# A nanobody against a DUF4224 protein

## The CDR2 and CDR3 footprint

We begin with a nanobody that rests CDR2 and CDR3 against a DUF4224 domain-containing protein from Pseudomonas syringae.

The target: MDEIHFLSHEEVCTLTGAKTKAGQITVLKRNGIRHTIKRSGWPCVIASALTGEAVTTTTSGKPKWQPRLVG

The starting design: QVQLVESGGGLVQTGDSLRLSCAASGRTDSIKTMGWFRQAPGKERELVAAIIWVIGFTYYADFAKGRFTISRDNAKNMLYLRMSSLKPEDTAVYYCAARGFLLIGYRAEYYDYWGQGTQVTVSS

Predicted structure:
Amino acid sequence: MDEIHFLSHEEVCTLTGAKTKAGQITVLKRNGIRHTIKRSGWPCVIASALTGEAVTTTTSGKPKWQPRLVG
Amino acid sequence: QVQLVESGGGLVQTGDSLRLSCAASGRTDSIKTMGWFRQAPGKERELVAAIIWVIGFTYYADFAKGRFTISRDNAKNMLYLRMSSLKPEDTAVYYCAARGFLLIGYRAEYYDYWGQGTQVTVSS
């Protein structure tokens, strides 16, 4: 198993495009990225939270298969 | 939309290297994550590698670790897959895929945009 790797403050800023606590949290929630909140109020993101199944990738929770155009 | 066009596939021998390319065009600013999937005959499409575009965070399937490298060129809107130490079991159609979420998804059903695929055949 890989070691736990936390994204740095700069990495979270780049990932979310936001420099405020609320802005970062909003983007993380919108993208289904698991996070915790530090005592400082800043979000904390483990690199492994960047992989996984999205909880709400479609409105039905059922993705549309498009890879085969006719099949 | 977004259009994805793969290139670089072909027939190679066991042990060879090959680089696949994927050109993205259209509304590429809506793309957050891109990846490569492959589909061998009679099998389901499986994730090979993916990258979160803005930070370059990469994920590799176990079979690809140490042999394949995903990379991107932001200026050219190009996604690459460098494959080395190729084996006959790597024979498949390789697809470029993209989604509008920062989260890397493991399953093909989570990706919204797809190329038509490029064939890679590895002979023994």

Every structure and binding outcome here comes from computation, not experiment. Numbering runs sequentially along each chain, and residues belong to the nanobody unless marked as the target's.

CDR2 lays mostly hydrophobic side chains on target T14, L15, A47, L50 and T51. CDR3 reaches target N31 and follows the target's L50 to A54 stretch, where a helix runs into a loop.

## Around target L50 and its loop

Our first design combines L103->I and Y106->H. L103 sits against target L50, T51 and A54, while Y106 hydrogen-bonds to target T51 and touches target G52. The result is a predicted gain, and this becomes the current lead. I103 keeps target L50 and T51, and H106 hydrogen-bonds to target E53. That polar pairing may help, but we cannot separate the substitutions.

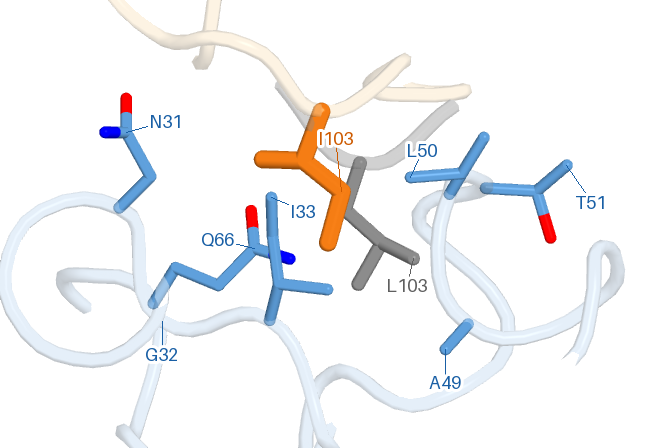
L103->I near target L50 and T51, with the old side chain gray, the new one orange and target residues blue. In every panel, a dashed line is a polar contact in that particular model; the discussion ignores those that don't recur across predictions.

Next come F57->Y and I103->M. Both old residues touch target L50 and T51, and F57 also meets target A47. We get a large predicted loss. The nanobody shifts, Y57 leaves target T51, and M103 extends to target G32 and I33. The added hydroxyl or the longer chain may fit poorly.

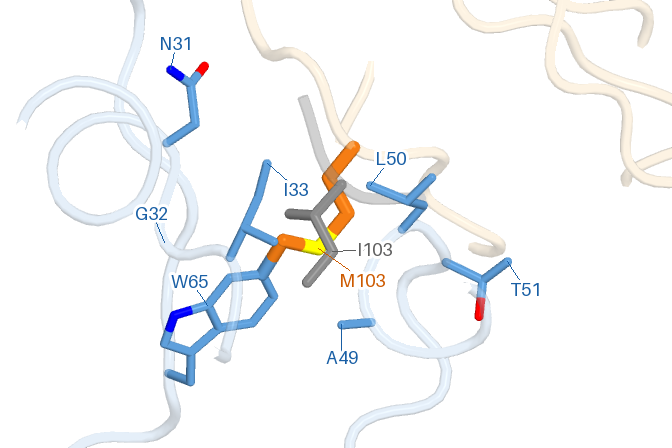
I103->M near target G32, I33, L50 and T51.

Now take F57->I with Y110->D, replacing that same ring and a tyrosine lying on target V55. This gives a predicted loss. In a shifted pose, I57 meets target L7 and A47, and D110 has no stable partner. Contacts form elsewhere, but probably fail to repay the hydrogen bonds lost from L102 to target N31 and from I104 to target G52.

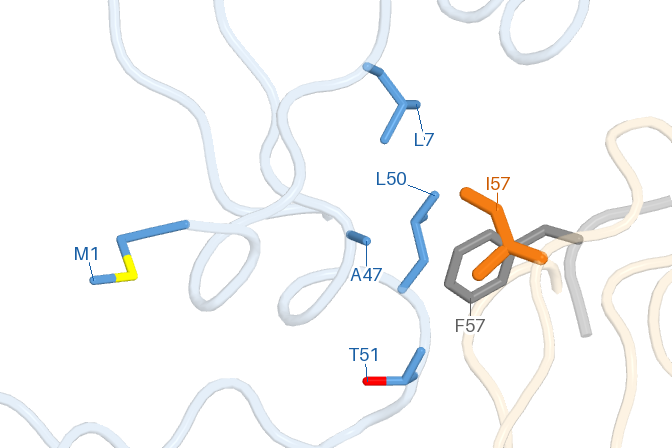
F57->I near target L7, A47 and L50.

I52->V trims one carbon from a side chain resting on target L50. A predicted loss follows. V52 still reaches that leucine, and other residues add contacts, so the contacts alone do not explain it.

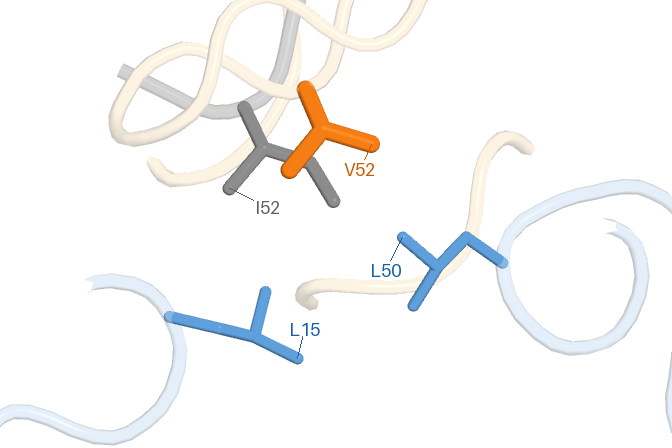
I52->V beside target L15 and L50.

Consider F57->M with T58->E. F57 covers target A47, L50 and T51, while T58 has no regular partner. The predicted loss is large. M57 keeps the ring's neighbors, E58 grazes target T51, and I103 loses that threonine. Perhaps a flexible chain replaces a flat ring poorly, or the new charge is unwelcome.

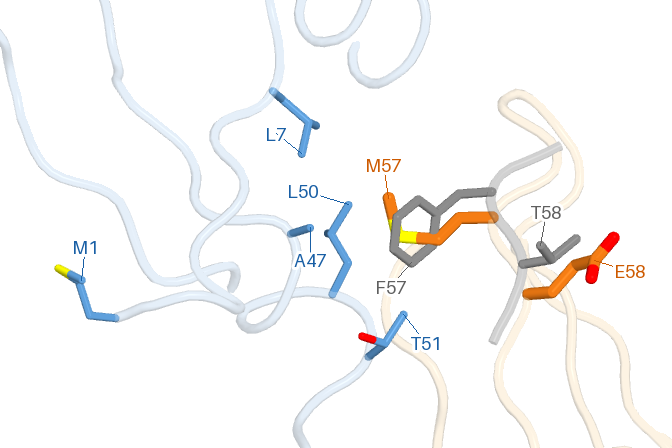
F57->M and T58->E near target A47, L50 and T51.

## The helical patch and the CDR3 flanks

G100->S and E109->D alter a glycine that brushes target N31 and a glutamate against target P63. Together they bring a predicted loss. S100 holds no lasting contact, and D109 only skims target K62. Shorter reach or reduced backbone freedom could be responsible.

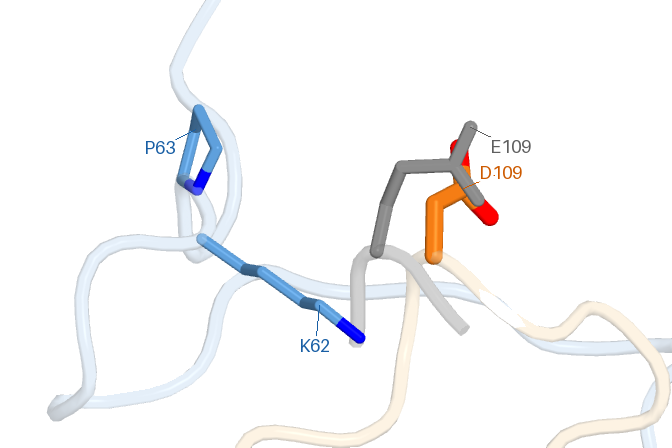
E109->D near target K62 and P63.

The next design pairs I55->L with D112->T. I55 lies on target T14 and L15, whereas D112 has no consistent contact. We see a predicted gain, and both substitutions join the current lead. L55 adds target E11, while T112 remains unengaged. Leucine's different branching plausibly suits this helix, although removing a charge could also matter.

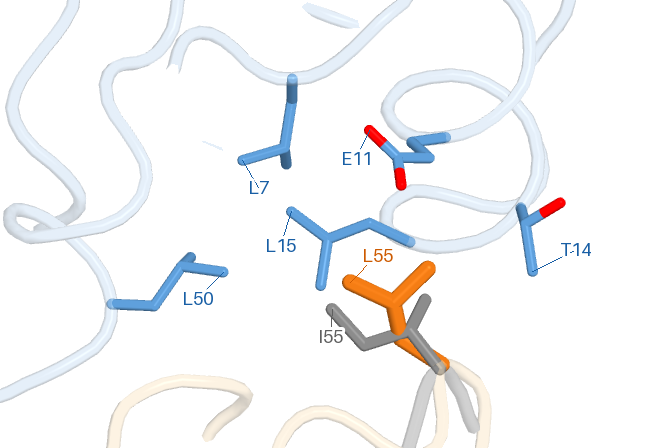
I55->L beside target E11, T14 and L15.

What about I52->R with V54->P? I52 touches target L50, and V54 touches target T14 and L15. The answer is a large predicted loss, with no reliable placement of the nanobody. A charge in this hydrophobic patch, or a proline constraining CDR2, could be the cause.

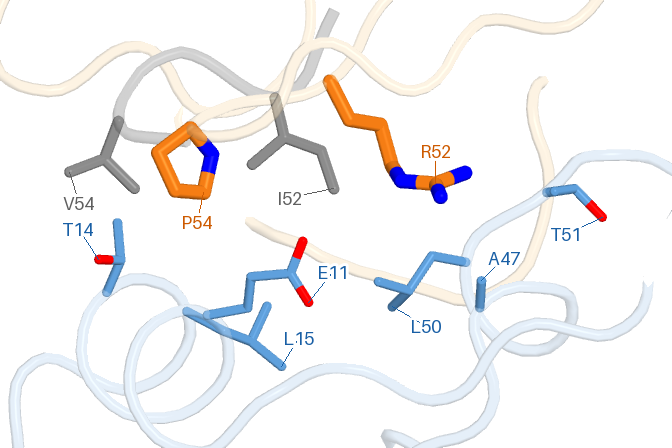
I52->R and V54->P near target T14, L15 and L50.

Y59->P and R107->K change a ring on target T51 and an arginine just within reach of target E53. The pair produces a large predicted loss. P59 still meets target T51, but the nanobody moves and F101 leaves target N31. Proline may distort the backbone supporting CDR2, though it is not tested alone.

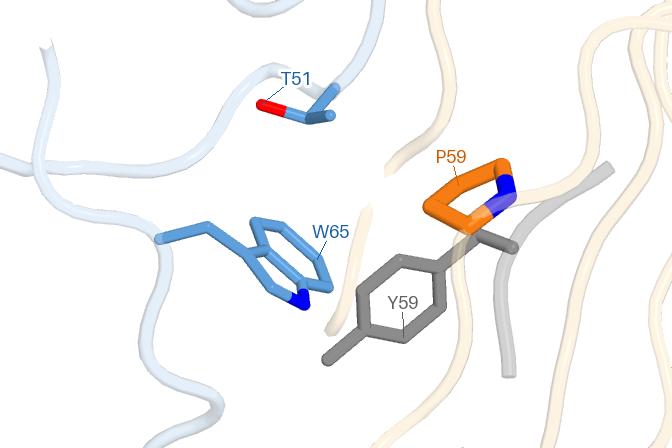
Y59->P near target T51 and W65.

E109->Q neutralizes a residue with no settled contact in the current lead. The prediction is essentially unchanged, so we keep E109. Glutamine finds no partner either, suggesting that this charge matters little here.

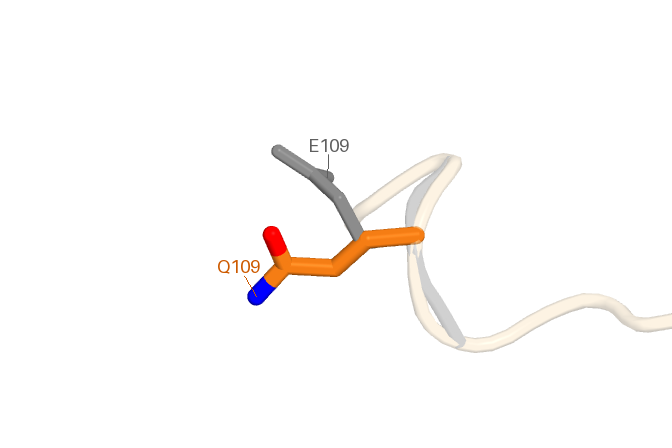
E109->Q, with the old binder overlaid on the new pose and no target residue close enough to draw.

## The center of CDR3 and its CDR2 neighbors

I103->P replaces a residue now touching target L50 and G52. It carries a large predicted loss. P103 retains only target L50, and the pose slides, taking V54 off target L15, Y59 off target T51 and F101 off target N31. Proline probably reshapes the loop beside the backbone hydrogen bonds of I104.

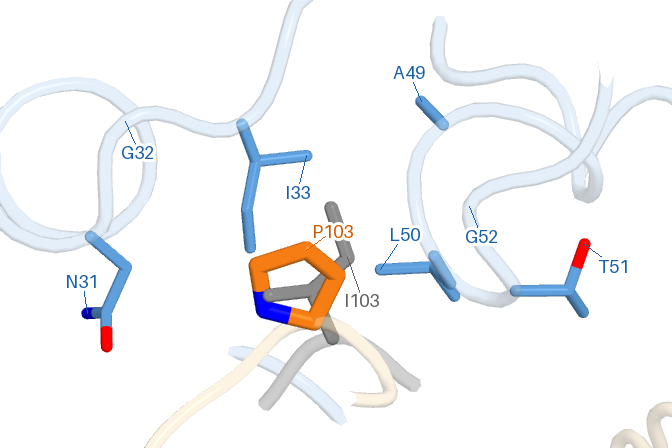
I103->P near target L50, T51 and G52.

Now we combine L102->A and Y110->K. L102 nestles against target L15 and N31, its backbone hydrogen-bonding to the latter, and Y110 leans on target E53. The predicted loss is large, and no dependable pose emerges. Alanine may be too small to span those target helices, but lysine could contribute too.

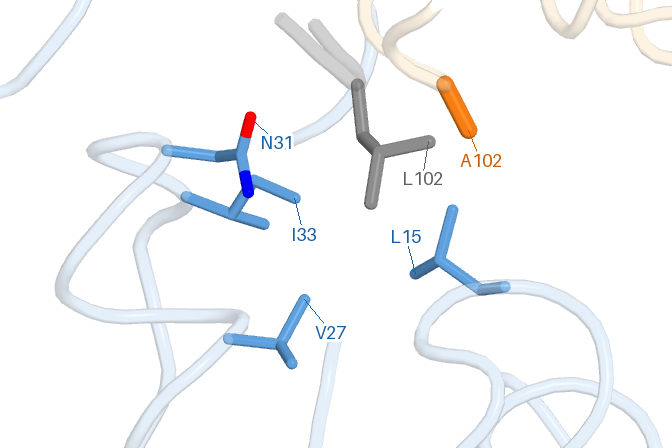
L102->A among target L15, V27, N31 and I33.

I52->V returns alongside L55->I. I52 meets target L50, and L55 spans target E11, T14 and L15. We find a large predicted loss. The pose changes, V52 only grazes target L15 and L50, and I55 gives up target E11. Loosening neighboring contacts together probably unsettles CDR2.

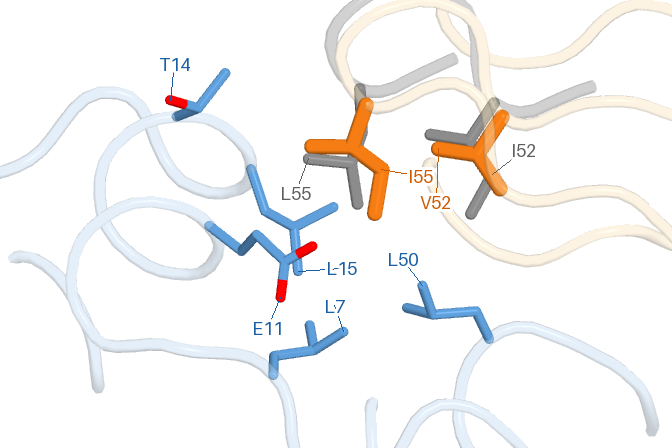
L55->I and I52->V near target E11, T14, L15 and L50.

G105->R puts a long, positive side chain where glycine scarcely reaches target E53. This yields a predicted gain and becomes the current lead. R105 hydrogen-bonds to the backbone of target G52, E53 and G71, and lies against target E53 and A54. Meanwhile, R99 bonds to the backbone of target V70, and F101 adds target V70 and G71. Arginine seems to tie the target's loop and C-terminal tail to CDR3.

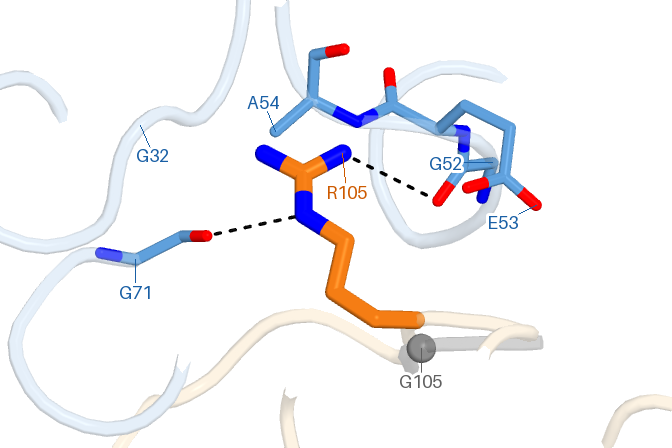
G105->R among target G52, E53, A54 and G71.

## From the target's helices to its tail

L55->Q and Y111->G replace the leucine on target E11, T14 and L15 and a tyrosine brushing target R68. A large predicted loss results, leaving the pose uncertain. Glutamine may be too polar for that patch, or glycine may loosen CDR3.

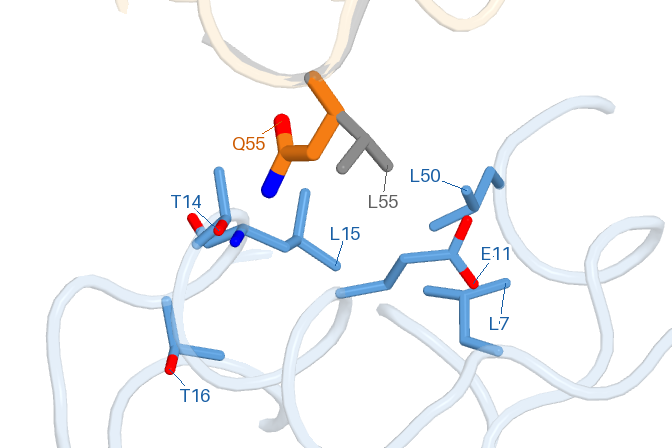
L55->Q near target E11, T14 and L15, with the variant overlaid on the earlier design's pose.

Next are I103->L and I104->A. I103 touches target I33, L50 and G71, while I104 rests on target T51 and pairs its backbone with target L50 and G52. The design shows a large predicted loss and cannot be placed with confidence. Since the starting design accommodates L103, we might suspect alanine, but neither substitution is isolated.

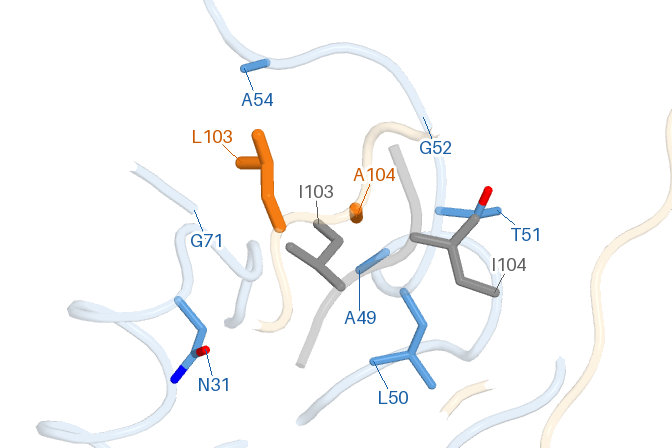
I103->L and I104->A near target L50, T51 and G52, with the variant overlaid on the earlier design's pose.

Take L55->I with F101->G. L55 covers target E11, T14 and L15, and F101 contacts target N31, L69, V70 and G71. Here we have a large predicted loss. I55 drops target E11, G101 makes no stable contact, and the hydrogen bonds from R99 and L102 disappear. The ring may organize its neighbors, although the isoleucine could share the blame.

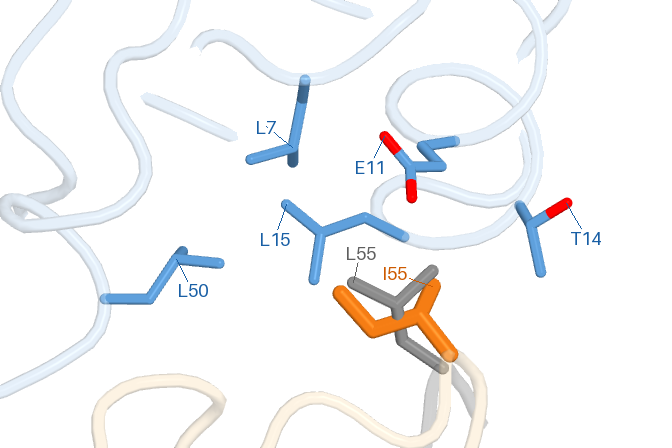
L55->I beside target E11, T14 and L15.

I52->T puts a smaller, polar residue in place of the isoleucine on target L50. On its own, it causes a large predicted loss. T52 hardly reaches that leucine, the nanobody shifts, and V54, Y59 and R99 lose target L15, T51 and V70, respectively. Hydrophobic bulk here appears to position the wider interface.

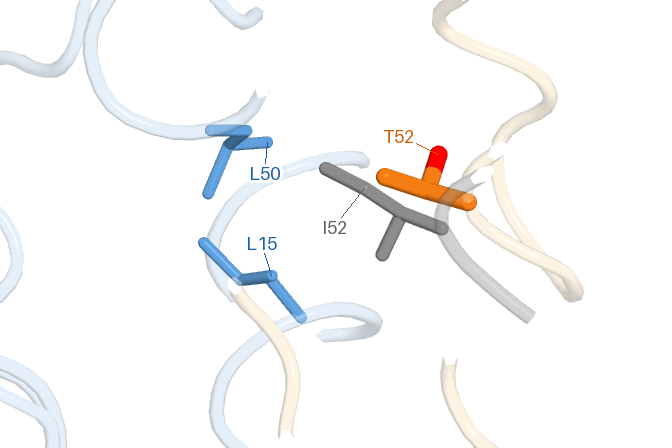
I52->T beside target L15 and L50.

## The whole interface

The best design carries I55->L, L103->I, G105->R, Y106->H and D112->T. It shows a large predicted gain over the start, with a confidently modelled interface.

Its sequence: QVQLVESGGGLVQTGDSLRLSCAASGRTDSIKTMGWFRQAPGKERELVAAIIWVLGFTYYADFAKGRFTISRDNAKNMLYLRMSSLKPEDTAVYYCAARGFLIIRHRAEYYTYWGQGTQVTVSS

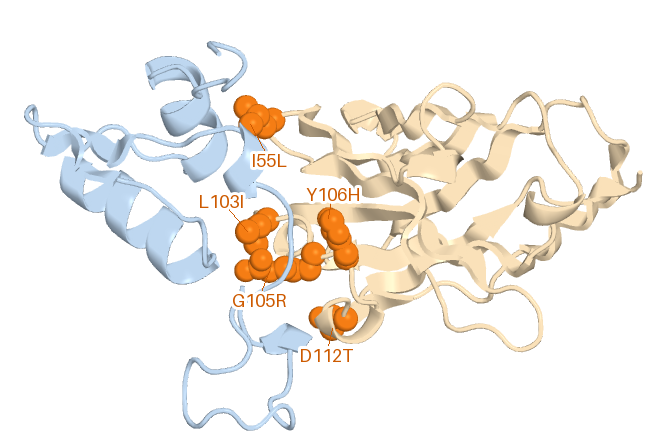
The final complex, with the target pale blue, the binder pale orange and side chains that differ from the start as orange spheres.

So what does this target want? In CDR2, the predictions favor well-fitted hydrophobic side chains: I52 on target L50, V54 and L55 on target T14 and L15, and aromatic F57 and Y59 across target A47, L50 and T51.

In CDR3, they favor an aromatic F101 between target N31 and the tail, followed by aliphatic L102, I103 and I104, with backbone hydrogen bonds to target N31, L50 and G52. Beside these, R105 supplies a long hydrogen-bond donor that reaches the target's backbone. The evidence is cleanest for I52, I103 and R105, where single substitutions change the outcome.

The predictions argue against smaller or polar residues at position 52 and proline at 103. Less directly, through paired substitutions, they also discourage prolines in CDR2, replacing F57, and stripping bulk from F101, L102 or I104.